The most distinctive residue at this site on the target, a DUF1883 domain-containing protein, is an arginine that sits where a loop runs into a strand and meets both chains of the starting antibody Fv. The structures here are modeled, so read every effect on binding as a prediction too.

Target sequence: MEHLYWDLGSFAGGAQFEVCLRGSTARVCLMDVEHYQAYLDGDEYEYHGGFWDVSPVVLEVPYDGYWYLVVDSNVRRISVEVAQIFD

Starting Fv: VH: EVQLVESGGGLVQPGGSLRLSCAASGFRLSNYWMNWVRQAPGKGLEWVGEIKSPGGETTTHYAESVKGRFTISRDDSKNSLYLQMNSLKTEDTAVYYCARDDIGSSGNYYYYTITGPWGQGTTVTVSS VL: DIVMTQTPLSLSVTPGQPASISCKSSQSLVDDDGFTFLNWVLQKPGQSPQRLIYEASNRASGVPDRFSGSGSGTDFTLKISRVEAEDVGVYYCMQGRELYTFGQGTKLEIK

Co-folded model of the target and the binder:
């Protein structure tokens, strides 16, 4: 595993994910397939989310698409759980 | 092919400065924790420091023995890592390697470890 | 600062015989979740280090099953059940709980 990511798949806007972090703060980013590819390529990219100092974090898919979740840790070890929230 | 090539080593007097370079090929350096590790003559490995720049933000950490004297940086346009060494001491004499981390896991626990690749090293000699 | 102490520092072994290397840390390498931040690496002559064992007892991919790691807390052991000529090199334990610290290394030679 070269970086910490989750292949979420196709979701409509409004779908929600809960991210539980332990061990440190991290930047938690939702990226559609285009911006995830830009991230991998080292190009400019856009994401939804940001740095978090609390857990759990709830992220909402902003529009229909194929989505990835990327977790960038500022420390060398972290516990991460990702789950979809259902009503 | 993934490769790391160090350069910039040489002979320098105590109190002097030197800048080491590490050129990466076969991967995007910005996506990884990168490390400097050194090996003094006839001695074991010593971790020097690390850099990661997630999303354009840079995080660095250093071993206590070099903190305040050494600075790790990178240039994404050249896919290169640097080690600026100031106020050099005789105990800084070593072969300097750059090394890439990888991610291991155990359940929901993720950790970065130095797995390679490593470069072939560049030699720094600090002597009067 | 976590200090890693290896014994012995040098080992000369007849091919086919076992070898054992001890590593002791100045502080526990086990966190509150039970994860153990102890790795073993090998530096073969003229090569860069390679990972053998992670999390004290797990063999890295491609590592023969004659290598095994054990221990917890502050006391760890690497064993080679039957030493082969390709096993020569310097073996290091390495802690990853607080940054990185290596042991002094154990040089393994064939007798």
């Amino acid at each position: 595993m070269e970086h910490l990511y989750w292949d979420l798949g196709s979701f409509a806007g409004g779908a929600q994910f809960e991210v539980c972090l332990r061990g440190s703060t991290a930047r938690v980013c939702l990226m559609d397939v285009e911006h995830y590819q830009a991230y991998l390529d080292g190009d400019e990219y856009e994401y939804h989310g940001g740095f978090w100092d609390v857990s759990p974090v709830v992220l909402e898919v902003p529009y229909d698409g194929y989505w990835y979740l990327v977790v960038d840790s500022n420390v060398r070890r972290i516990s991460v759980e990702v789950a979809q929230i259902f009503d | 092919e993934v490769q790391l090539v160090e350069s910039g080593g040489g002979l320098v007097q105590p109190g002097g400065s030197l800048r080491l370079s590490c050129a990466a090929s076969g991967f995007r350096l910005s996506n990884y924790w990168m490390n400097w590790v050194r090996q003094a003559p006839g001695k074991g490995l010593e971790w020097v420091g690390e850099i990661k720049s997630p999303g354009g933000e840079t995080t660095t950490h250093y071993a206590e023995s070099v903190k305040g004297r050494f600075t790790i940086s990178r240039d994404d346009s050249k896919n290169s890592l640097y080690l600026q060494m100031n106020s050099l001491k005789t105990e800084d004499t070593a072969v300097y390697y750059c090394a890439r981390d990888d991610i291991g896991s155990s359940g929901n626990y993720y950790y970065y470890t130095i797995t390679g690749p490593w470069g072939q090293g560049t030699t720094v000699t600090v002597s009067s | 600062d976590i200090v890693m102490t290896q014994t012995p520092l040098s080992l000369s072994v007849t091919p086919g015989q076992p070898a054992s290397i001890s590593c002791k840390s100045s502080q526990s390498l086990v966190d509150d979740d039970g994860f153990t931040f102890l790795n073993w690496v090998l530096q073969k002559p003229g090569q860069s280090p390679q990972r053998l064992i992670y999390e004290a007892s797990n063999r890295a991919s491609g590592v023969p099953d004659r290598f095994s790691g054990s221990g917890s807390g502050t006391d760890f052991t690497l064993k080679i059940s039957r030493v082969e000529a390709e096993d020569v090199g310097v073996y290091y334990c390495m802690q990853g709980r607080e940054l990185y610290t290596f042991g002094q290394g154990t040089k393994l030679e064939i007798k």

Numbering is sequential along each chain. Binder residues carry a VH or VL label, and unlabeled residues belong to the target. The arginine is R76, which forms salt bridges with VH E50 and VH D101. CDR-H3 runs along the strand from R77 to E81, while CDR-H1 reaches the N-terminus and the helix at L40 and D41. Each mutant is compared with the baseline, meaning the best design so far.

## Mutant 1: VH Y109H

VH Y109H is predicted to impair binding. The original CDR-H3 tyrosine lies against R77 and S79 on the target strand and hydrogen-bonds to R77. Histidine keeps a flat ring but is smaller and more polar, so it may cover this surface less well. Its own contacts are uncertain because the mutant has no reliable pose.

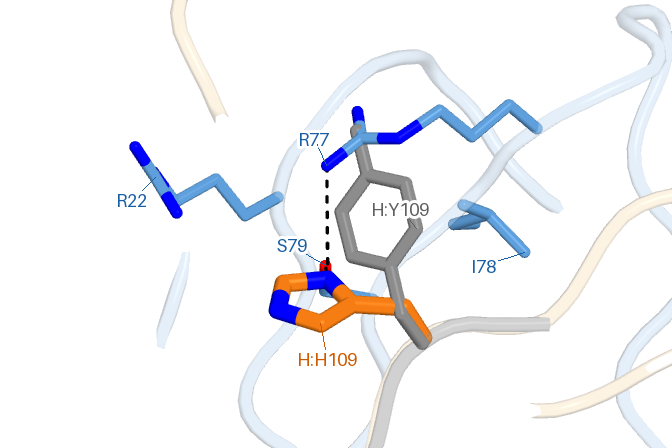
VH Y109H near target R22, R77, I78 and S79, with the old side chain in gray, the new one in orange and target residues in blue. In every panel, a dashed line is a polar contact in that particular model; the description keeps to bonds found in a majority of the models.

## Mutant 2: VH Y109S

With VH Y109S, the Fv is predicted to bind much more weakly. Serine keeps a hydroxyl but has neither the tyrosine's reach nor a ring to lay over R77 and S79. The model cannot place this mutant with confidence, so lost packing is only the likely explanation.

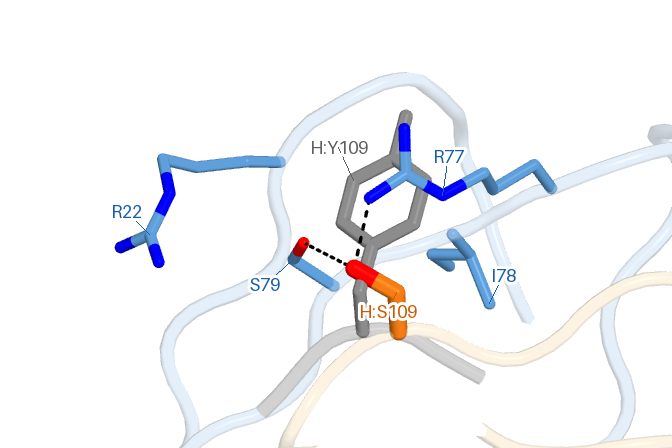
VH Y109S beside target R22, R77, I78 and S79.

## Mutant 3: VH Y109K

VH Y109K is predicted to impair binding severely, and the pose is again unreliable. Lysine has length, but it replaces the ring with a flexible chain and brings positive charge toward R77. Since histidine does the least harm of these substitutions, the position seems to prefer an aromatic ring.

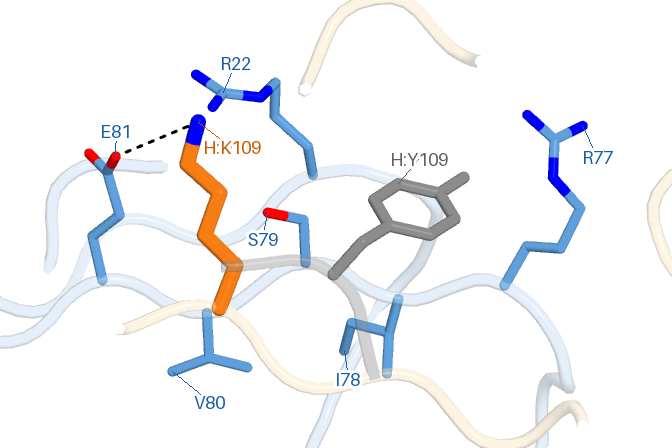
VH Y109K with target R22 and the strand from R77 to E81.

## Mutant 4: VH Y112V

The VH Y112V mutant is predicted to bind far more weakly. In the baseline, this CDR-H3 tyrosine rests against R76, and their backbones share a hydrogen bond. Valine gives no dependable pose. A short, branched side chain plausibly cannot extend alongside the arginine as tyrosine does.

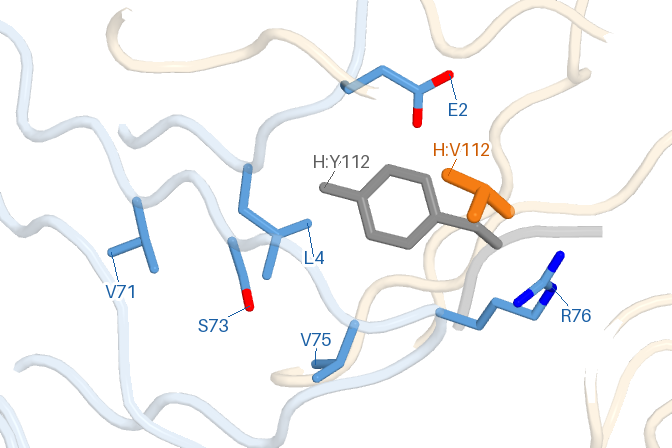
VH Y112V among target E2, L4, V71, S73, V75 and R76.

## Mutant 5: VH I103L

VH I103L is predicted to weaken binding. Isoleucine at this CDR-H3 position fits against M1, H3 and L4 at the target's N-terminus, whereas leucine keeps only L4. The two have the same size and similar hydrophobicity, which suggests that the position of the branch matters to the fit.

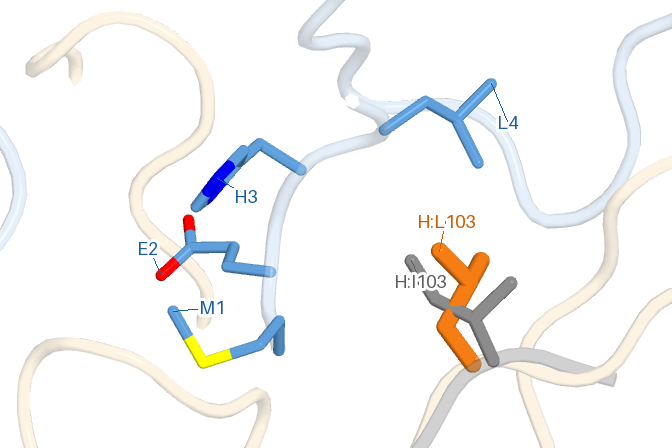
VH I103L next to target M1, E2, H3 and L4.

## Mutant 6: VH D102P

A large loss of binding is predicted for VH D102P. The CDR-H3 aspartate only grazes M1 and E2, so its contacts do not explain the result, and the mutant's pose is uncertain. Proline removes a backbone NH and restricts the chain, which may distort the loop.

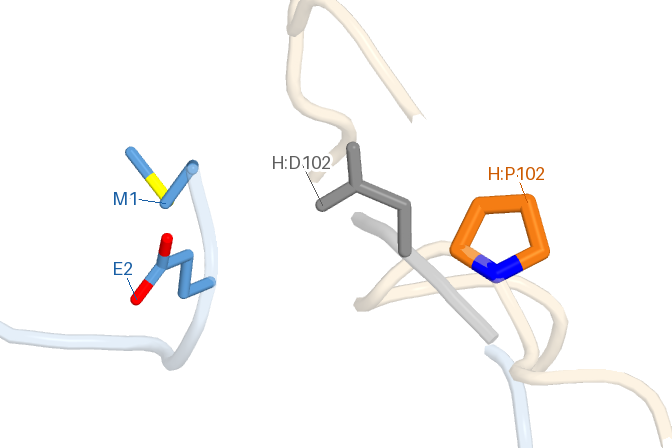
VH D102P overlaid on the baseline pose, with target M1 and E2.

## Mutant 7: VH I103P

VH I103P is predicted to impair binding greatly. It gives up the isoleucine that covers M1, H3 and L4, and no trustworthy pose emerges. Lost packing and a constrained CDR-H3 backbone could both contribute, and this mutant cannot separate them.

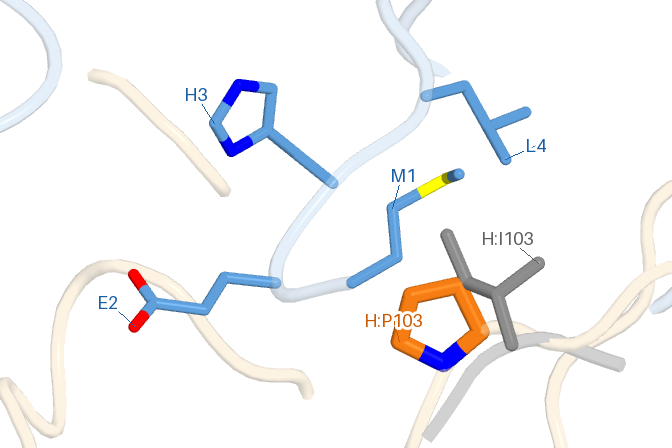
VH I103P beside target residues M1 through L4.

## Mutant 8: VH Y110R

With VH Y110R, predicted binding is much weaker. This CDR-H3 tyrosine sits on a hydrophobic patch made of L4, W6 and V80, while its backbone hydrogen-bonds to that of I78. Arginine's charged tip is probably a poor match for such a patch, although the model leaves its placement unresolved.

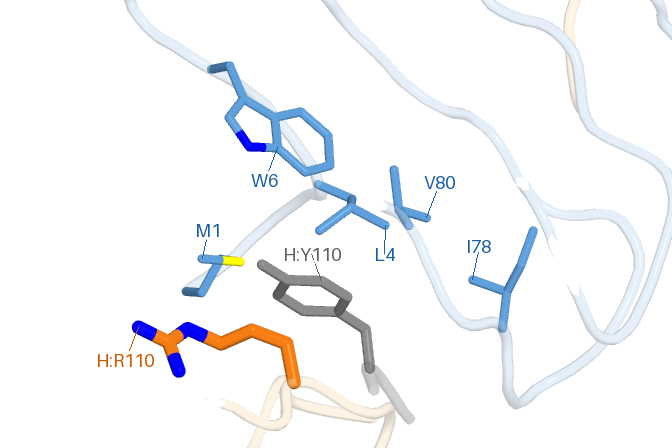
VH Y110R overlaid on the baseline pose, with target M1, L4, W6, I78 and V80.

## Mutant 9: VH Y112R

VH Y112R is predicted to improve binding and replaces the starting Fv as the baseline. Arginine keeps both the packing and the backbone hydrogen bond with R76, and adds a hydrogen bond to the backbone of S73. Taken with the valine result, this suggests that the position needs reach, and that a long side chain with a donor at its tip can suit it even beside another arginine.

The pose also shifts. VH W33 and VH S53 gain hydrogen bonds to N74, while VH R28 lets go of D41 and VH I103 loses its packing with M1. The benefit may therefore come partly from the rearrangement.

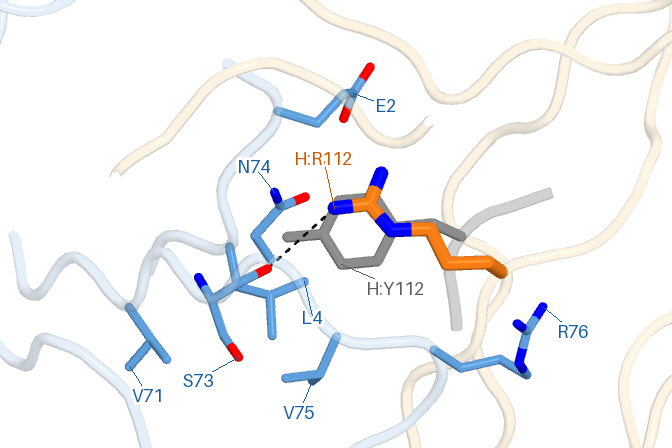
VH Y112R with target E2, L4, V71 and the loop from S73 to R76.

## Mutant 10: VH I103S

On the new baseline, VH I103S is predicted to bind far more weakly. The isoleucine now contacts E2 and L4, and small, polar serine yields no convincing pose. Leucine, proline and serine all fall short here, consistent with a need for both nonpolar bulk and a particular shape.

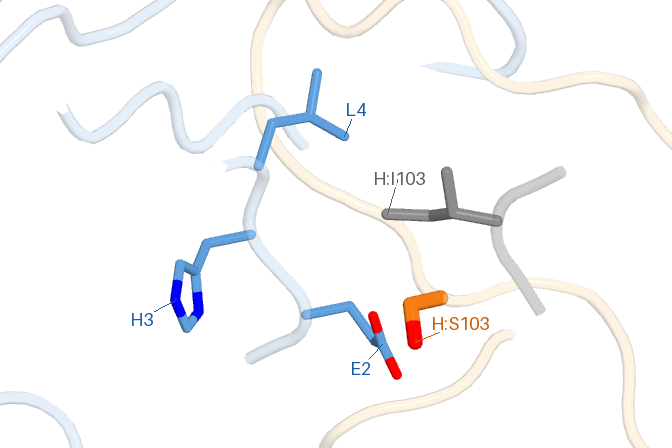
VH I103S overlaid on the baseline pose, with target E2, H3 and L4.

## Mutant 11: VH P54E

VH P54E is predicted to impair binding sharply. This CDR-H2 proline makes only marginal contact with N74, and the mutant cannot be placed reliably, so the contacts offer little explanation. Proline may be holding the loop in a useful shape.

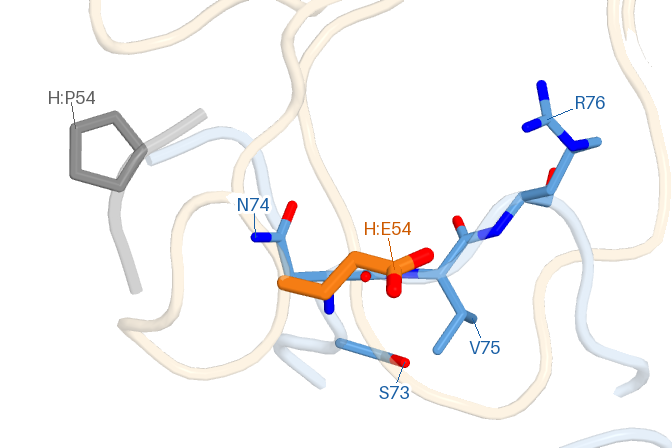
VH P54E overlaid on the baseline pose, with target S73 through R76.

## Mutant 12: VH N31F

The VH N31F mutant is predicted to bind much more weakly. In the current baseline, this CDR-H1 asparagine lies against M1 and hydrogen-bonds to its backbone, while its own backbone pairs with that of E2. Phenylalanine cannot make the side-chain hydrogen bond and may crowd the N-terminus, though the pose is too uncertain to confirm that.

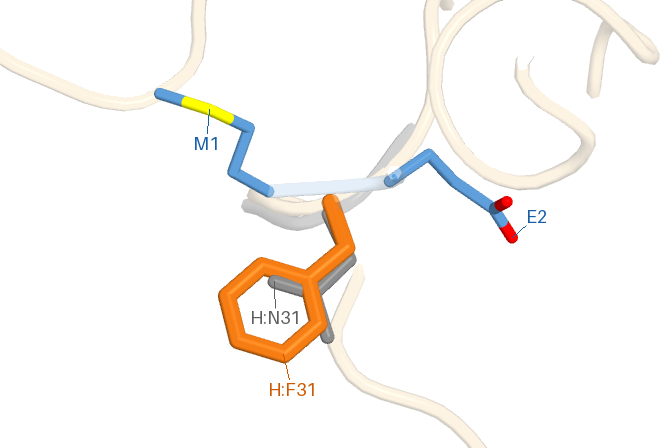
VH N31F overlaid on the baseline pose, with target M1 and E2.

## Mutant 13: VH G55F

With VH G55F, the Fv is predicted to bind more tightly, and the mutation joins VH Y112R in the baseline. Glycine at this CDR-H2 position scarcely reaches M1 and N74. Phenylalanine settles against R27, F51, D72, S73 and N74, so the likely benefit is a ring covering surface that glycine leaves open.

Elsewhere, VH D102 gains a hydrogen bond to the M1 backbone, and VL Y100 recovers the one it makes to R76 in the starting Fv. VH I103 trades contact with E2 for H3.

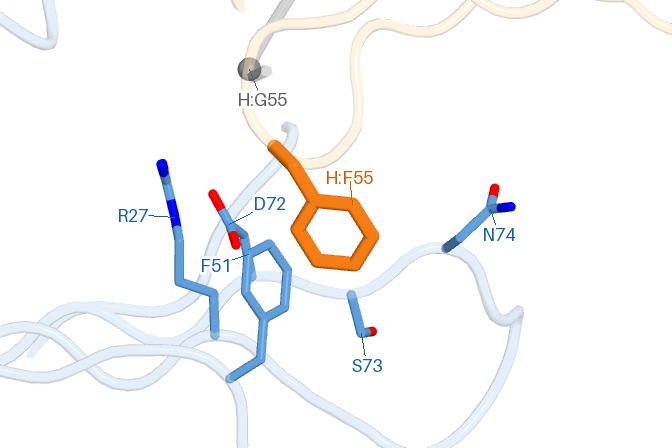
VH G55F with target R27, F51, D72, S73 and N74, the previous binder overlaid on the new pose.

## Mutant 14: VH W33R

VH W33R is predicted to impair binding severely. The CDR-H1 tryptophan spreads across E2, N74, V75 and R76, and the arginine mutant has no well-defined pose. Arginine could in principle pair with E2, but losing the broad ring and adding positive charge near R76 probably cost more.

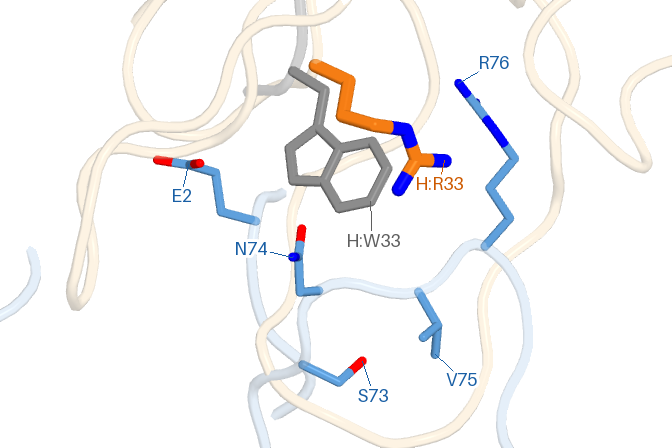
VH W33R overlaid on the baseline pose, with target E2 and S73 through R76.

## Mutant 15: VL Y100E

Much weaker binding is predicted for VL Y100E. The CDR-L3 tyrosine both leans on R76 and hydrogen-bonds to it. Glutamate offers a complementary charge but gives no reliable pose. Since R76 already has acidic partners in the starting VH, a ring to lie against may be worth more than another carboxylate.

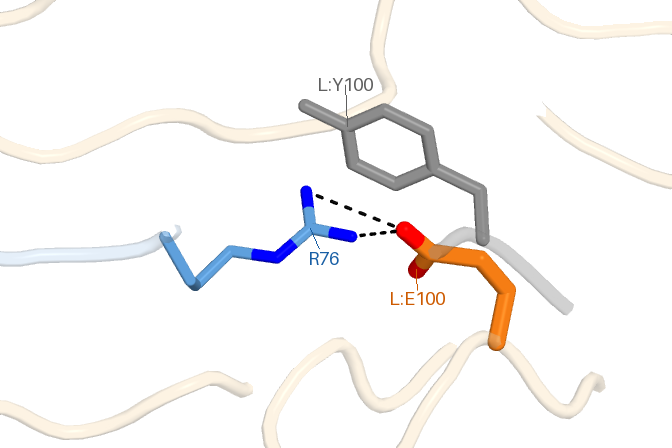
VL Y100E next to target R76.

## Mutant 16: VH P54E

VH P54E, now on the baseline containing VH G55F, is again predicted to bind far more weakly. This time proline packs against N74, and glutamate does too, although the pose shifts. That contact does not account for the loss. The same outcome on two baselines suggests that the loop needs proline's rigidity or tolerates the acid poorly.

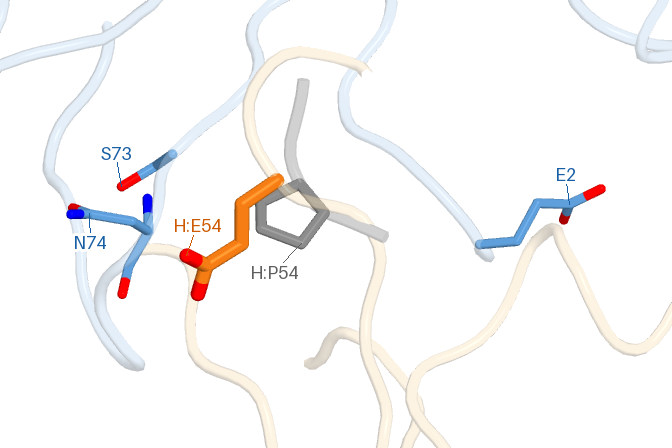
VH P54E near target E2, S73 and N74.

## Mutant 17: VH Y32T

VH Y32T is predicted to improve binding and is carried forward. The CDR-H1 tyrosine contacts M1, whereas threonine contacts E2. Its neighbors also engage the target helix and the loop after it: VH R28 packs against L40, VH S30 hydrogen-bonds to the G42 backbone, and VH N31 to the Y39 backbone. The smaller side chain may let CDR-H1 settle closer to this region.

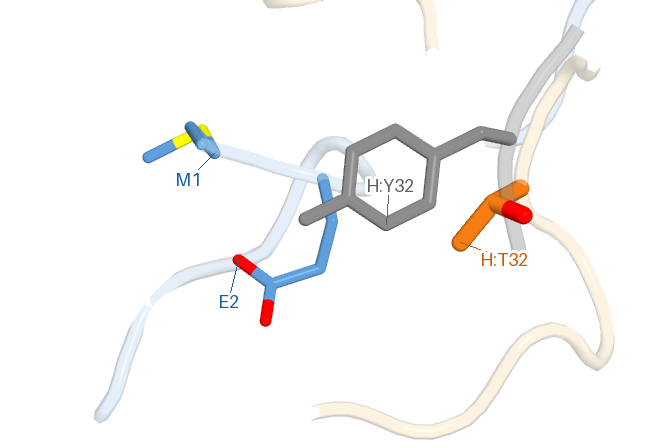
VH Y32T beside target M1 and E2.

## What this target wants from a binder

The best design carries VH Y32T/G55F/Y112R with VL unchanged. It is predicted to bind far more tightly than the starting Fv, and its interface is modeled with confidence.

Final Fv: VH: EVQLVESGGGLVQPGGSLRLSCAASGFRLSNTWMNWVRQAPGKGLEWVGEIKSPFGETTTHYAESVKGRFTISRDDSKNSLYLQMNSLKTEDTAVYYCARDDIGSSGNYYYRTITGPWGQGTTVTVSS VL: DIVMTQTPLSLSVTPGQPASISCKSSQSLVDDDGFTFLNWVLQKPGQSPQRLIYEASNRASGVPDRFSGSGSGTDFTLKISRVEAEDVGVYYCMQGRELYTFGQGTKLEIK

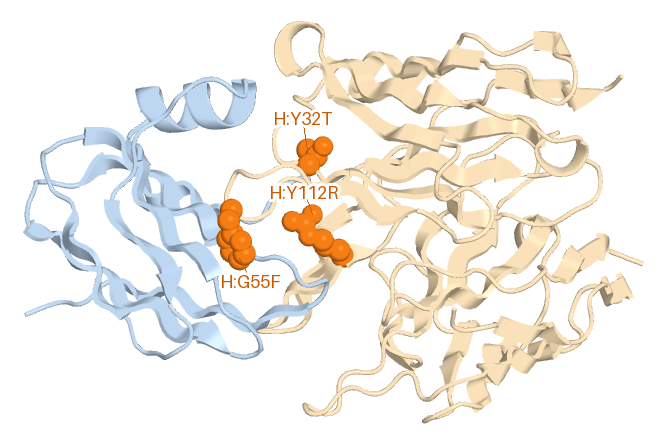
The whole final complex, with the target in pale blue, the binder in pale orange and the side chains of VH Y32T/G55F/Y112R as orange spheres.

The predictions favor surrounding R76 and R77 with both acids and rings. In the final model, R76 pairs with VH E50 and rests against VL Y100. R77 pairs with VL D31 and VL D33 amid VH Y109, VH Y111, VL F35 and VL F37. CDR-H3 ties its backbone to those of R76, I78 and V80. Along that stretch, the favored side chains are tyrosine at VH 109, tyrosine at VH 110 for the hydrophobic patch, and a long residue at VH 112, where arginine does best of those tried.

Around this core, the models prefer isoleucine at VH 103 against the N-terminus, tryptophan at VH 33 and proline at VH 54 by N74, and phenylalanine at VH 55 reaching toward R27 and F51. In CDR-H1 they favor compact polar residues, asparagine at VH 31 and threonine at VH 32.

The predictions argue against proline at VH 102 or VH 103, small side chains at VH 103, VH 109 or VH 112, a bulky ring at VH 31, and glutamate at VH 54. They also disfavor trading an interface ring for a charge at VH 33, VH 109, VH 110 or VL 100. That trade is favored only at VH 112, where the new side chain keeps the existing contacts with R76.